# Fitting a minibinder to RPB7

A patch of β-strands that mixes hydrophobic side chains with amides and charges of both signs poses an awkward chemical problem: whatever covers it displaces water from oily and polar groups alike. Here the patch belongs to DNA-directed RNA polymerase II subunit RPB7, from environmental samples, and the partner is a helical minibinder of 92 residues.

Target sequence: MYIMDDLFQTQFISEKIKVAYNRLGKDMESYFKSYVESHIEGKCRNEGYIRIGSSKVFHYSSGLLQGSDVYFTVIFEVQCCTPYEDMTLTCIVKNINKIGIRCIIQEDENPMNVFISSEHNSQLEMDKYKEGDSVQVKVLGHRYELNDTFISIIAEII

Starting binder: NFISIELAFLEFEIFKVLSQQNDDDFDDEIFDIVLELKEELKEILKGGESPEEQKEKILEKKDEFIKKLEKVNFSVKDAKKIFKQFLKAFGF

Co-folded model of the target and the binder:
């Protein structure tokens, strides 16, 4: 089952970026591209998880000089994974214990850690599952904070 | 419903901490201690007492919980963190 690309949608995000005056140059787009790759990609922000390698510099403002620094408002086009209530996911079992089952979306650059709790799956037979199994789940809740490297999901097995 | 989701996130935090320390296999006893506390706190909430009385009863469980986890070589720091998450999940 192929599931990665369906989770990401194009979004435009805004970032205020400080640049030292002596770093200003002809290729500010390349500077902002490097910035988004190192500070934003592969992490969560308000919009959701931002896919590594997905960002394009869409627009940047004229600079605002303040002391020895220049401030830019930069708009990036990104691929973003945004969880929502009752979203259906197909995921792969990674860990199992008495408390529940942890699943991932994929081994490389996993955007979500999915927890199938015994609390919401009271008749879950842990013996029926093993690492590597594919399961379908419904999202019951989600949580992430700025700069988390994945979204945390609480789910029930469908 | 909301409390149930908060408890599930608490369980996930515990799951993550225990998965990092899976070299010693204190898994079953630690899980049992945590699940015991969860059930004790749920019973306190069912008791019909005021929120202030419920909070006091919950806080009375703290020292015993930490002591039980310390006996099985679980970090006191992590045990306090887990207990704080229990308070948050139960609305305190």
């Amino acid at each position: 089952m192929y599931i990665m690309d369906d989770l990401f949608q194009t979004q435009f995000i805004s970032e205020k970026i400080k640049v030292a005056y002596n770093r200003l140059g002809k290729d500010m787009e390349s500077y902002f591209k490097s910035y988004v790759e190192s500070h934003i990609e592969g992490k969560c922000r308000n919009e959701g998880y931002i896919r590594i390698g997905s960002s394009k510099v869409f627009h940047y403002s004229s600079g605002l000089l303040q002391g020895s620094d220049v401030y830019f408002t930069v708009i990036f086009e990104v691929q973003c994974c945004t969880p929502y209530e009752d979203m259906t996911l197909t995921c792969i079992v990674k860990n199992i214990n008495k408390i529940g089952i942890r699943c991932i979306i994929q081994e490389d650059e996993n955007p979500m850690n999915v927890f199938i709790s015994s609390e919401h799956n009271s008749q879950l037979e842990m013996d029926k599952y093993k690492e590597g199994d594919s399961v379908q789940v419904k999202v019951l809740g989600h949580r992430y904070e700025l700069n988390d490297t994945f979204i945390s999901i609480i789910a029930e097995i469908i | 419903n909301f409390i149930s989701i908060e408890l599930a996130f608490l369980e996930f935090e515990i799951f993550k901490v225990l998965s990092q320390q899976n070299d010693d296999d204190f898994d079953d006893e630690i899980f049992d201690i945590v699940l015991e506390l969860k059930e004790e706190l749920k019973e306190i909430l069912k008791g019909g007492e005021s929120p202030e009385e419920q909070k006091e009863k919950i806080l009375e469980k703290k020292d015993e919980f930490i002591k039980k986890l310390e006996k099985v070589n679980f970090s006191v720091k992590d045990a306090k963190k887990i207990f704080k998450q229990f308070l948050k999940a139960f609305g305190f």

All structures and binding effects described here are computed predictions, not measurements. Each round mutates the template, meaning the best binder so far.

## Round 1: D32H and K42N

On binder helix 2, Asp32 and Lys42 form salt bridges with target Lys98 and Glu119, respectively. Are these mutations harmful or helpful?

Prediction: Neither, apparently, and the template stays. His32 and Asn42 make no steady target contact, while binder Glu11 gains a hydrogen bond to target His120. The lost bridges may be worth little, as is common when water competes for the charges.

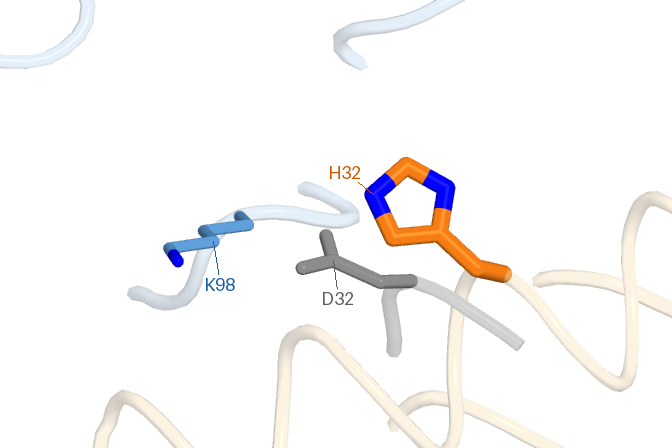
D32H beside target Lys98, with the old side chain gray, the new one orange and target residues blue. Throughout, dashed lines are the polar contacts of just the one model drawn; only those that persist from model to model count as bonds in the text.

## Round 2: E6Q and D24E

Binder Glu6, on helix 1, forms a salt bridge with target Arg143; Asp24, in a binder loop, has no steady partner. Is this variant a gain, a loss or neutral for binding?

Prediction: Neutral, so neither mutation is kept. Gln6 hydrogen-bonds to Arg143, and Glu24 stays out of contact. An uncharged polar partner seems adequate for this arginine.

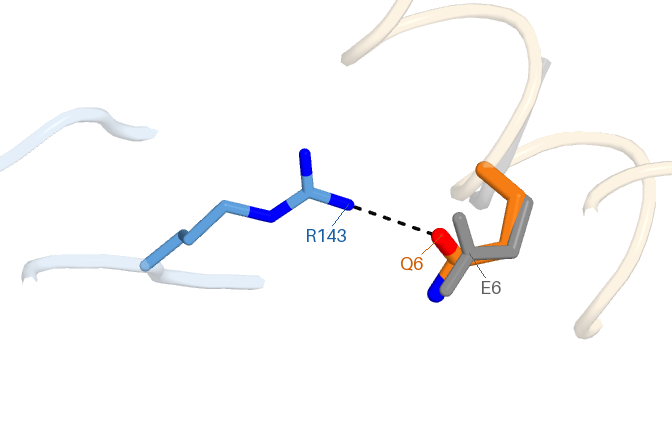
E6Q beside target Arg143.

## Round 3: I5R and D27E

Binder Ile5, on helix 1, rests against target His120 and Leu140; binder Asp27, on helix 2, makes no lasting contact. Do these mutations compromise binding relative to the template?

Prediction: No, they improve it, and both are carried forward. Arg5 forms a salt bridge with target Glu85, hydrogen-bonds to the Leu140 backbone and meets target Ile154. Glu27 only grazes target Asn97. Arginine's long reach and charged tip plausibly help, although the two mutations are not tested separately.

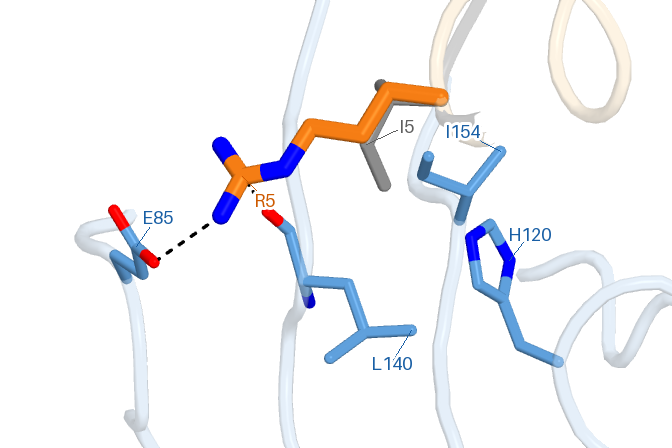
I5R among target Glu85, His120, Leu140 and Ile154.

## Round 4: A8G and F31Y

Binder Ala8, on helix 1, touches target Ile154; binder Phe31, on helix 2, covers target Asn97, Lys98 and Ile99. Before this pair goes on the order sheet, does it hurt binding?

Prediction: No, it helps, and both mutations join the template. Gly8 skims the target, Tyr31 keeps Lys98 and Ile99, and binder Ser4 gains hydrogen bonds to target Glu119 and His120, as does binder Glu11 to target Ser118. Losing a methyl group may let helix 1 settle better, but either mutation could be responsible.

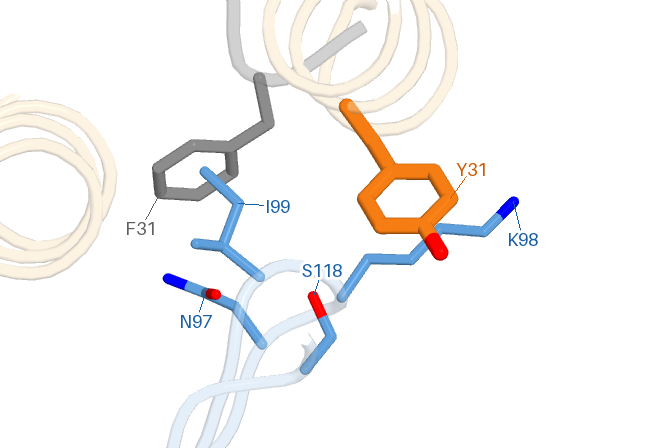
F31Y with target Asn97, Lys98, Ile99 and Ser118.

## Round 5: E11D and L18I

On binder helix 1, Glu11 lies against target Ile99, Phe115 and Glu119, hydrogen-bonding to Ser118 and the Glu119 backbone. Binder Leu18 touches target Asn97 and Ile99. Would the design bind better or worse after these mutations?

Prediction: Worse, apparently, so the template stands. Asp11 keeps Ile99 and bonds to target Ser117, but sits near the like charge of Glu119. Ile18 loses contact. Aspartate's shorter reach and isoleucine's branching near the backbone may each spoil the fit.

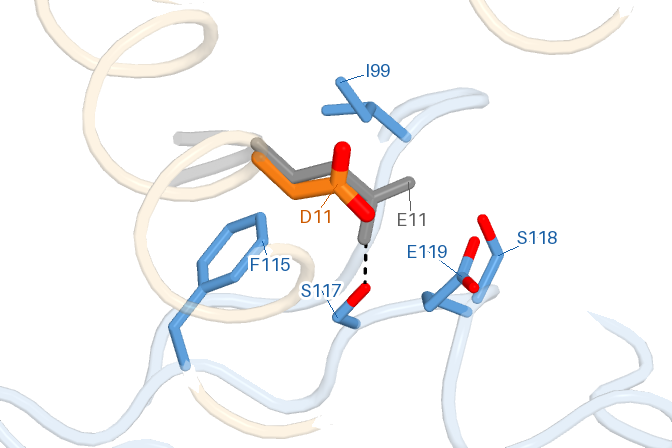
E11D among target Ile99, Phe115, Ser117, Ser118 and Glu119.

## Round 6: R5P and F12M

Binder Arg5 now rests on target Leu140 and Gly141, while binder Phe12, midway along helix 1, covers target Arg102, Asn113, Phe115 and Ile154. Is this pair harmful or helpful?

Prediction: Very harmful, apparently, and it is dropped. Pro5 keeps only Gly141, Met12 trades Arg102 for target Ser152, and binder Ser4 and Glu6 lose polar contacts. Proline, lacking a backbone NH, may disturb the start of the helix, while methionine offers no flat aromatic face.

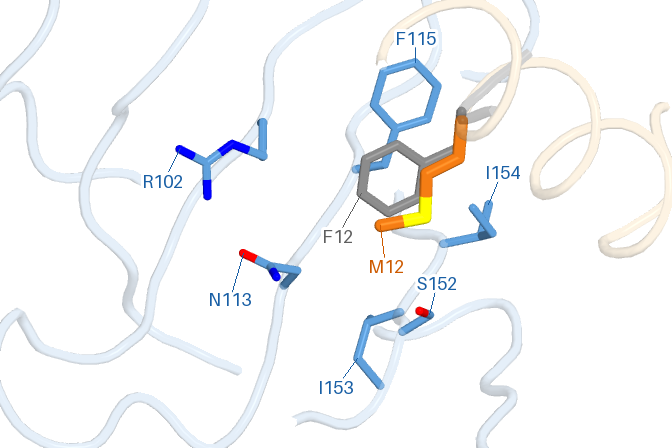
F12M among target Arg102, Asn113, Phe115, Ser152 and Ile154.

## Round 7: E27K and Y31E

Binder Glu27 now touches target Asn97 and Lys98 and hydrogen-bonds to the Lys98 backbone. Binder Tyr31 leans on target Lys98 and Ile99. Would you label this variant gain, loss or neutral?

Prediction: Neutral, leaving the template unchanged. Lys27 merely brushes Asn97, but Glu31 contacts Asn97, Lys98 and Ile99 and takes over the backbone bond. One glutamate seems to stand in for the other at this target loop.

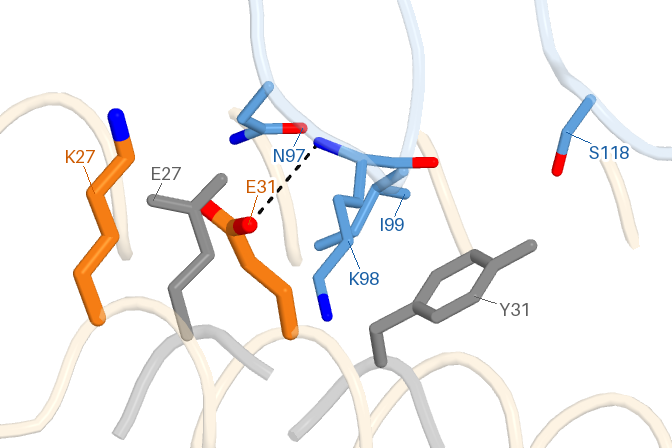
Y31E and E27K near target Asn97, Lys98 and Ile99.

## Round 8: F12K and Q85R

Binder Phe12 sits on target Arg102, Asn113, Phe115 and Ile154; binder Gln85, on helix 4, has no steady target contact. Do these mutations compromise binding?

Prediction: Yes, they do, and neither is kept. Lys12 touches only target Phe115 and Ser152, and Arg85 finds no partner. The likelier cause is at position 12, where a broad ring gives way to a flexible cation on a partly hydrophobic surface that already carries Arg102.

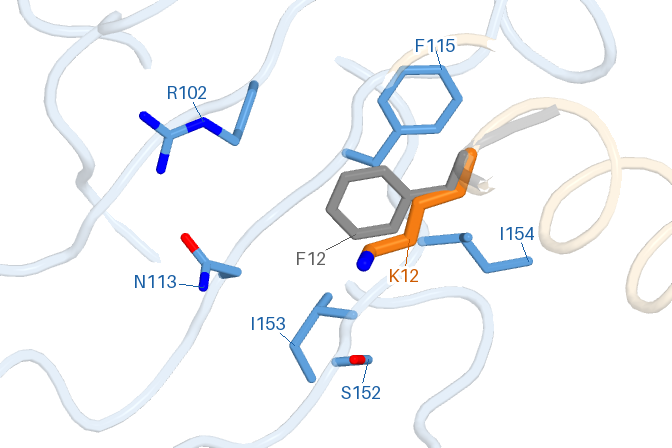
F12K among target Arg102, Asn113, Phe115, Ser152 and Ile154.

## Round 9: G8R and F9L

Binder Gly8 lightly touches target Phe115, Ser117, Glu119, His120 and Ile154. Its neighbor Phe9 spans target Gly141, His142, Arg143, Ser152 and Ile154. Before ordering this variant, should we expect binding to suffer?

Prediction: Yes, severely, so the template stays. The binder can no longer be placed reliably, leaving no new contacts to interpret. Arginine may be too large for glycine's space, and leucine may cover less of the strands.

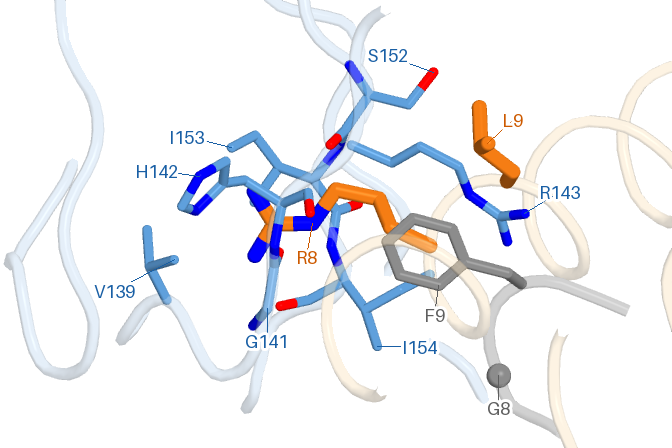
F9L and G8R, laid onto the earlier design's pose, near target Gly141, His142, Arg143, Ser152 and Ile154.

## Round 10: R5E and F15T

Binder Arg5 touches target Leu140 and Gly141. Farther along helix 1, Phe15 covers target Asn95, Asn97, Ile99 through Arg102, and Phe115. Is binding better or worse after these mutations?

Prediction: Much worse, and both are discarded. Glu5 shifts to target Ile154, and Thr15 scarcely reaches Asn97, Ile99 and Phe115. Threonine is probably too small to replace the ring, though the charge reversal at position 5 may add to the loss.

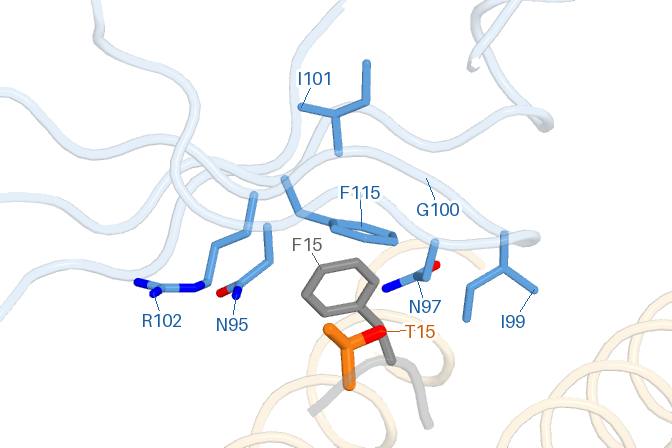
F15T among target Asn95, Asn97, Ile99, Arg102 and Phe115.

## Round 11: E11R and L18M

Binder Glu11 hydrogen-bonds to target Ser118 and the Glu119 backbone, while binder Leu18 meets target Asn97 and Ile99. Are these mutations harmful or helpful?

Prediction: Strongly harmful, apparently; the template holds. Arg11 forms a salt bridge with Glu119 but lacks the old hydrogen bonds, and binder Lys42 loses its own bridge to that residue. Met18 retains Ile99. Arginine cannot accept a bond from a backbone NH, which may outweigh its attractive charge.

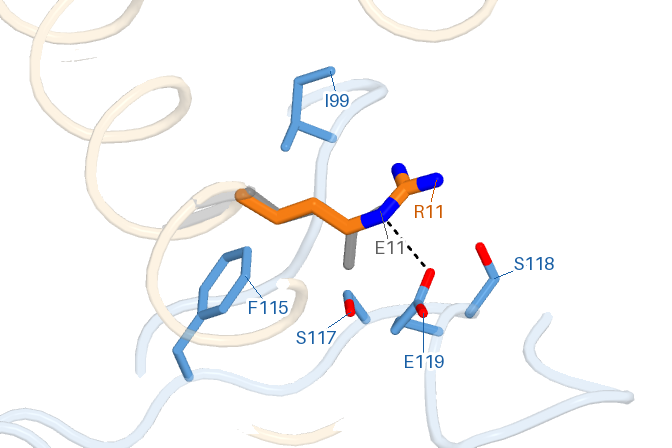
E11R among target Ile99, Phe115, Ser117, Ser118 and Glu119.

## Round 12: L18M and D32N

Binder Leu18 touches target Asn97 and Ile99, whereas binder Asp32 no longer has a steady partner. Does this variant count as a gain, a loss or neutral?

Prediction: A gain, and both mutations enter the template. Met18 touches only Ile99 and Asn32 makes no lasting contact, so the contacts do not explain the improvement. Because L18M appears here too, E11R looks like the main problem in round 11.

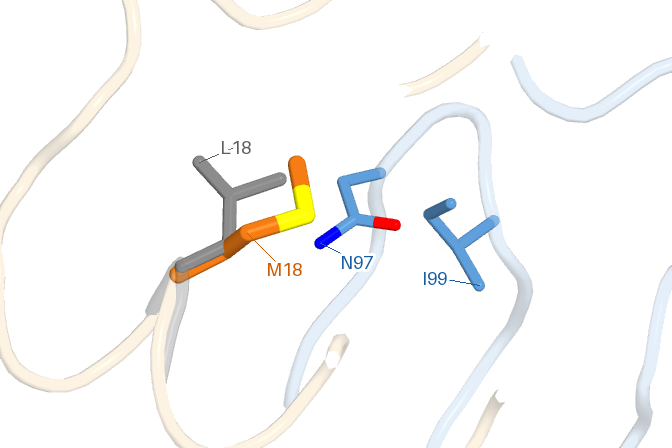
L18M beside target Asn97 and Ile99.

## Round 13: F12P and E27Q

Binder Phe12 covers target Arg102, Asn113, Phe115 and Ile154, and binder Glu27 engages target Asn97 and Lys98. Does this pair compromise binding relative to the template?

Prediction: Yes, badly, and it is set aside. No trustworthy bound arrangement emerges. Proline in mid-helix probably distorts the backbone as well as removing the ring, though the share due to Gln27 is unknown.

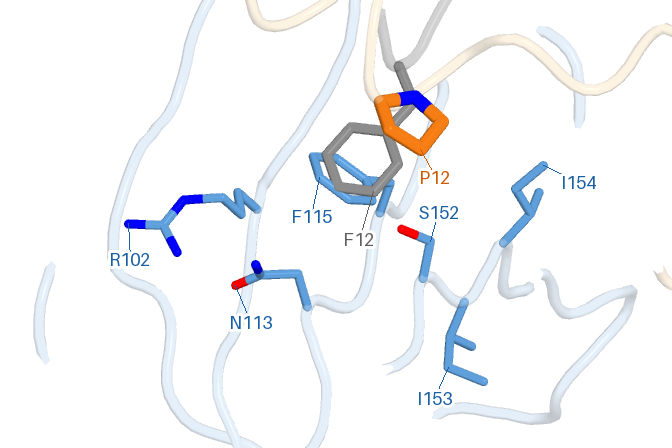
F12P with target Arg102, Asn113, Phe115 and Ile154.

## Round 14: G8W and E11M

Binder Gly8 skims a patch including target Phe115 and Ile154, and binder Glu11 bonds to target Ser118 and the Glu119 backbone. Before this pair is ordered, does it hurt binding?

Prediction: Yes, binding suffers greatly, and the template stays. The binder's position is too uncertain to assign contacts. Tryptophan, like arginine earlier, may wedge helix 1 away from the target, while methionine lacks glutamate's hydrogen-bonding carboxylate.

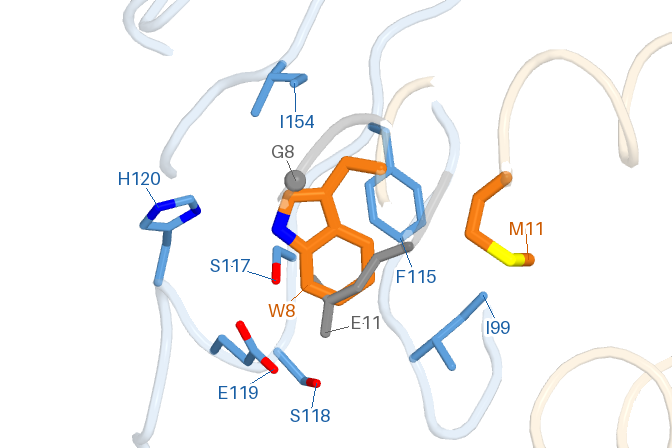
G8W and E11M near target Ile99, Phe115, Ser118, Glu119 and Ile154.

## Round 15: F9L and K38R

Binder Phe9 lies across target Gly141, His142, Arg143, Ser152 and Ile154. Binder Lys38, on helix 2, forms a salt bridge with target Glu119. Would this variant bind better or worse?

Prediction: Far worse, so it is not kept. Leu9 reaches only Arg143 and Ile154, whereas Arg38 preserves the bridge. Lost ring coverage is therefore the more plausible cause.

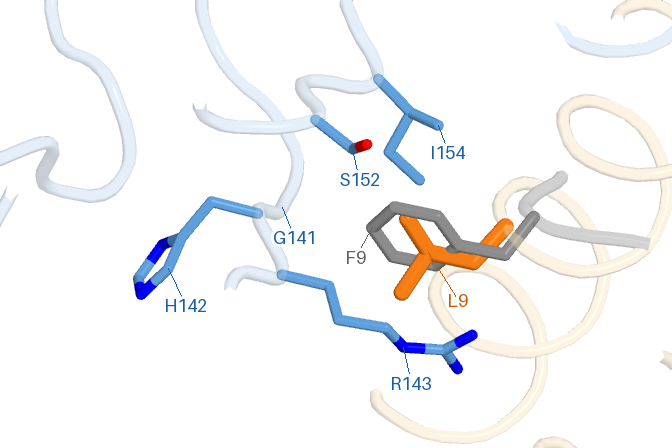
F9L among target Gly141, His142, Arg143, Ser152 and Ile154.

## Round 16: F15H and E27R

Binder Phe15 rests on target Asn95, Asn97, Gly100 through Arg102, and Phe115; binder Glu27 bonds to the backbone of target Lys98. Is the pair harmful or helpful?

Prediction: Harmful, apparently, and the template remains. His15 hydrogen-bonds to Asn97 and touches target Ile99 but leaves target Gly100 and Ile101, while Arg27 loses contact. A smaller, more polar ring may fill this spot less well, although either mutation could contribute.

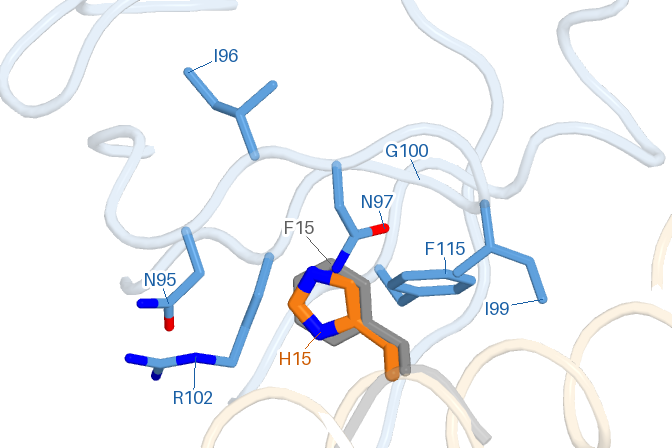
F15H among target Asn95, Asn97, Ile99, Gly100, Arg102 and Phe115.

## Round 17: F9Y and F15Y

Binder Phe9 covers target Gly141 through Arg143, Ser152 and Ile154; binder Phe15 covers target Asn95, Asn97, Gly100 through Arg102, and Phe115. Is adding a hydroxyl to each ring a gain, a loss or neutral?

Prediction: A large loss, so both phenylalanines stay. Tyr9 hydrogen-bonds to the backbone of target His142, and Tyr15 to Asn95, yet each ring touches less of the target. Accommodating the hydroxyls seems to cost more packing than the new bonds repay; which ring matters more is unresolved.

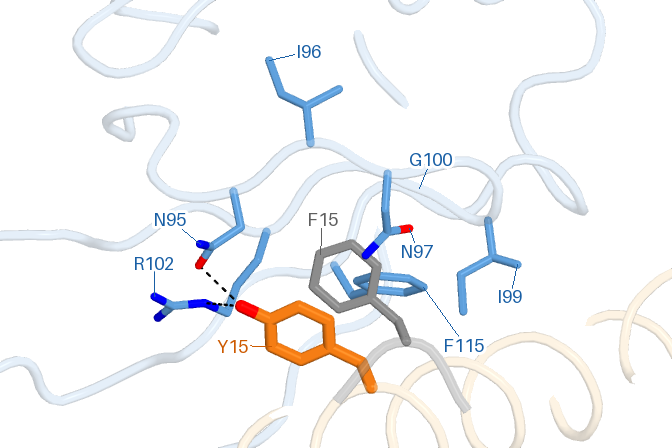
F15Y among target Asn95, Asn97, Gly100, Arg102 and Phe115.

## Round 18: E6D and F9I

Binder Glu6 pairs with target Arg143, which binder Phe9 also touches along with target Gly141, His142, Ser152 and Ile154. Do these mutations compromise binding?

Prediction: Yes, heavily, and neither is adopted. Asp6 loses the salt bridge, Ile9 keeps only Arg143 and Ile154, and binder Ser4 loses its hydrogen bonds. Since the bridge proves replaceable in round 2, the missing ring is the stronger suspect, though aspartate's short reach may also matter.

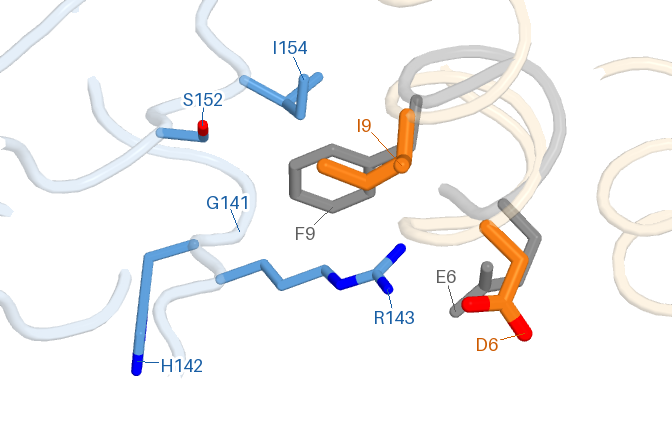
F9I and E6D near target Gly141, His142, Arg143, Ser152 and Ile154.

## The resulting design

The best design is the template from round 12, carrying I5R, A8G, L18M, D27E, F31Y and D32N. It is predicted to bind far better than the starting binder, with a confidently modelled interface.

Final binder: NFISRELGFLEFEIFKVMSQQNDDDFEDEIYNIVLELKEELKEILKGGESPEEQKEKILEKKDEFIKKLEKVNFSVKDAKKIFKQFLKAFGF

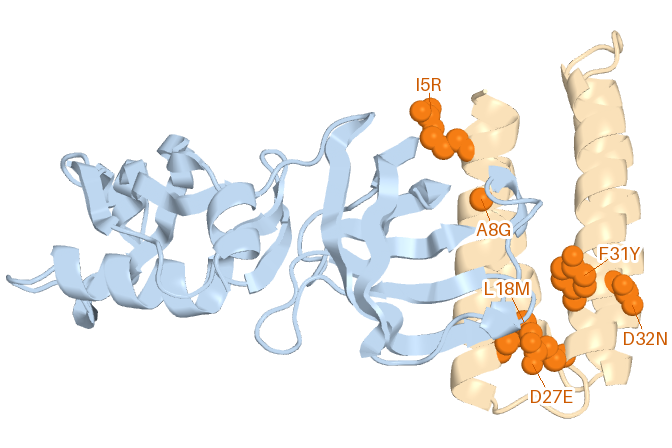
The final complex, with the target pale blue, the binder pale orange and side chains that differ from the start as orange spheres.

## What this target wants

The predictions favor a stripe of phenylalanines at binder positions 9, 12 and 15, laid across the target's strands. Every variant replacing one fares worse, although each carries a second mutation. They also favor a tiny residue at position 8 and glutamate at 11, long enough to lie on target Phe115 while bonding to target Ser118 and the Glu119 backbone.

Around this core, binder Ser4 hydrogen-bonds to target Glu119 and His120, and binder Lys38 and Lys42 pair with Glu119, though Lys42 appears dispensable. Either glutamate or glutamine at position 6 suits target Arg143. Binder Met18, Glu27 and Tyr31 cover the target's Lys98–Ile99 loop; like binder Arg5, each arrives in a favorable pair and cannot be credited alone.

The predictions disfavor variants with proline in helix 1, bulk at position 8, or a shorter, nonpolar or positive side chain at 11. They also argue against giving up aromatic packing in exchange for an extra hydrogen bond.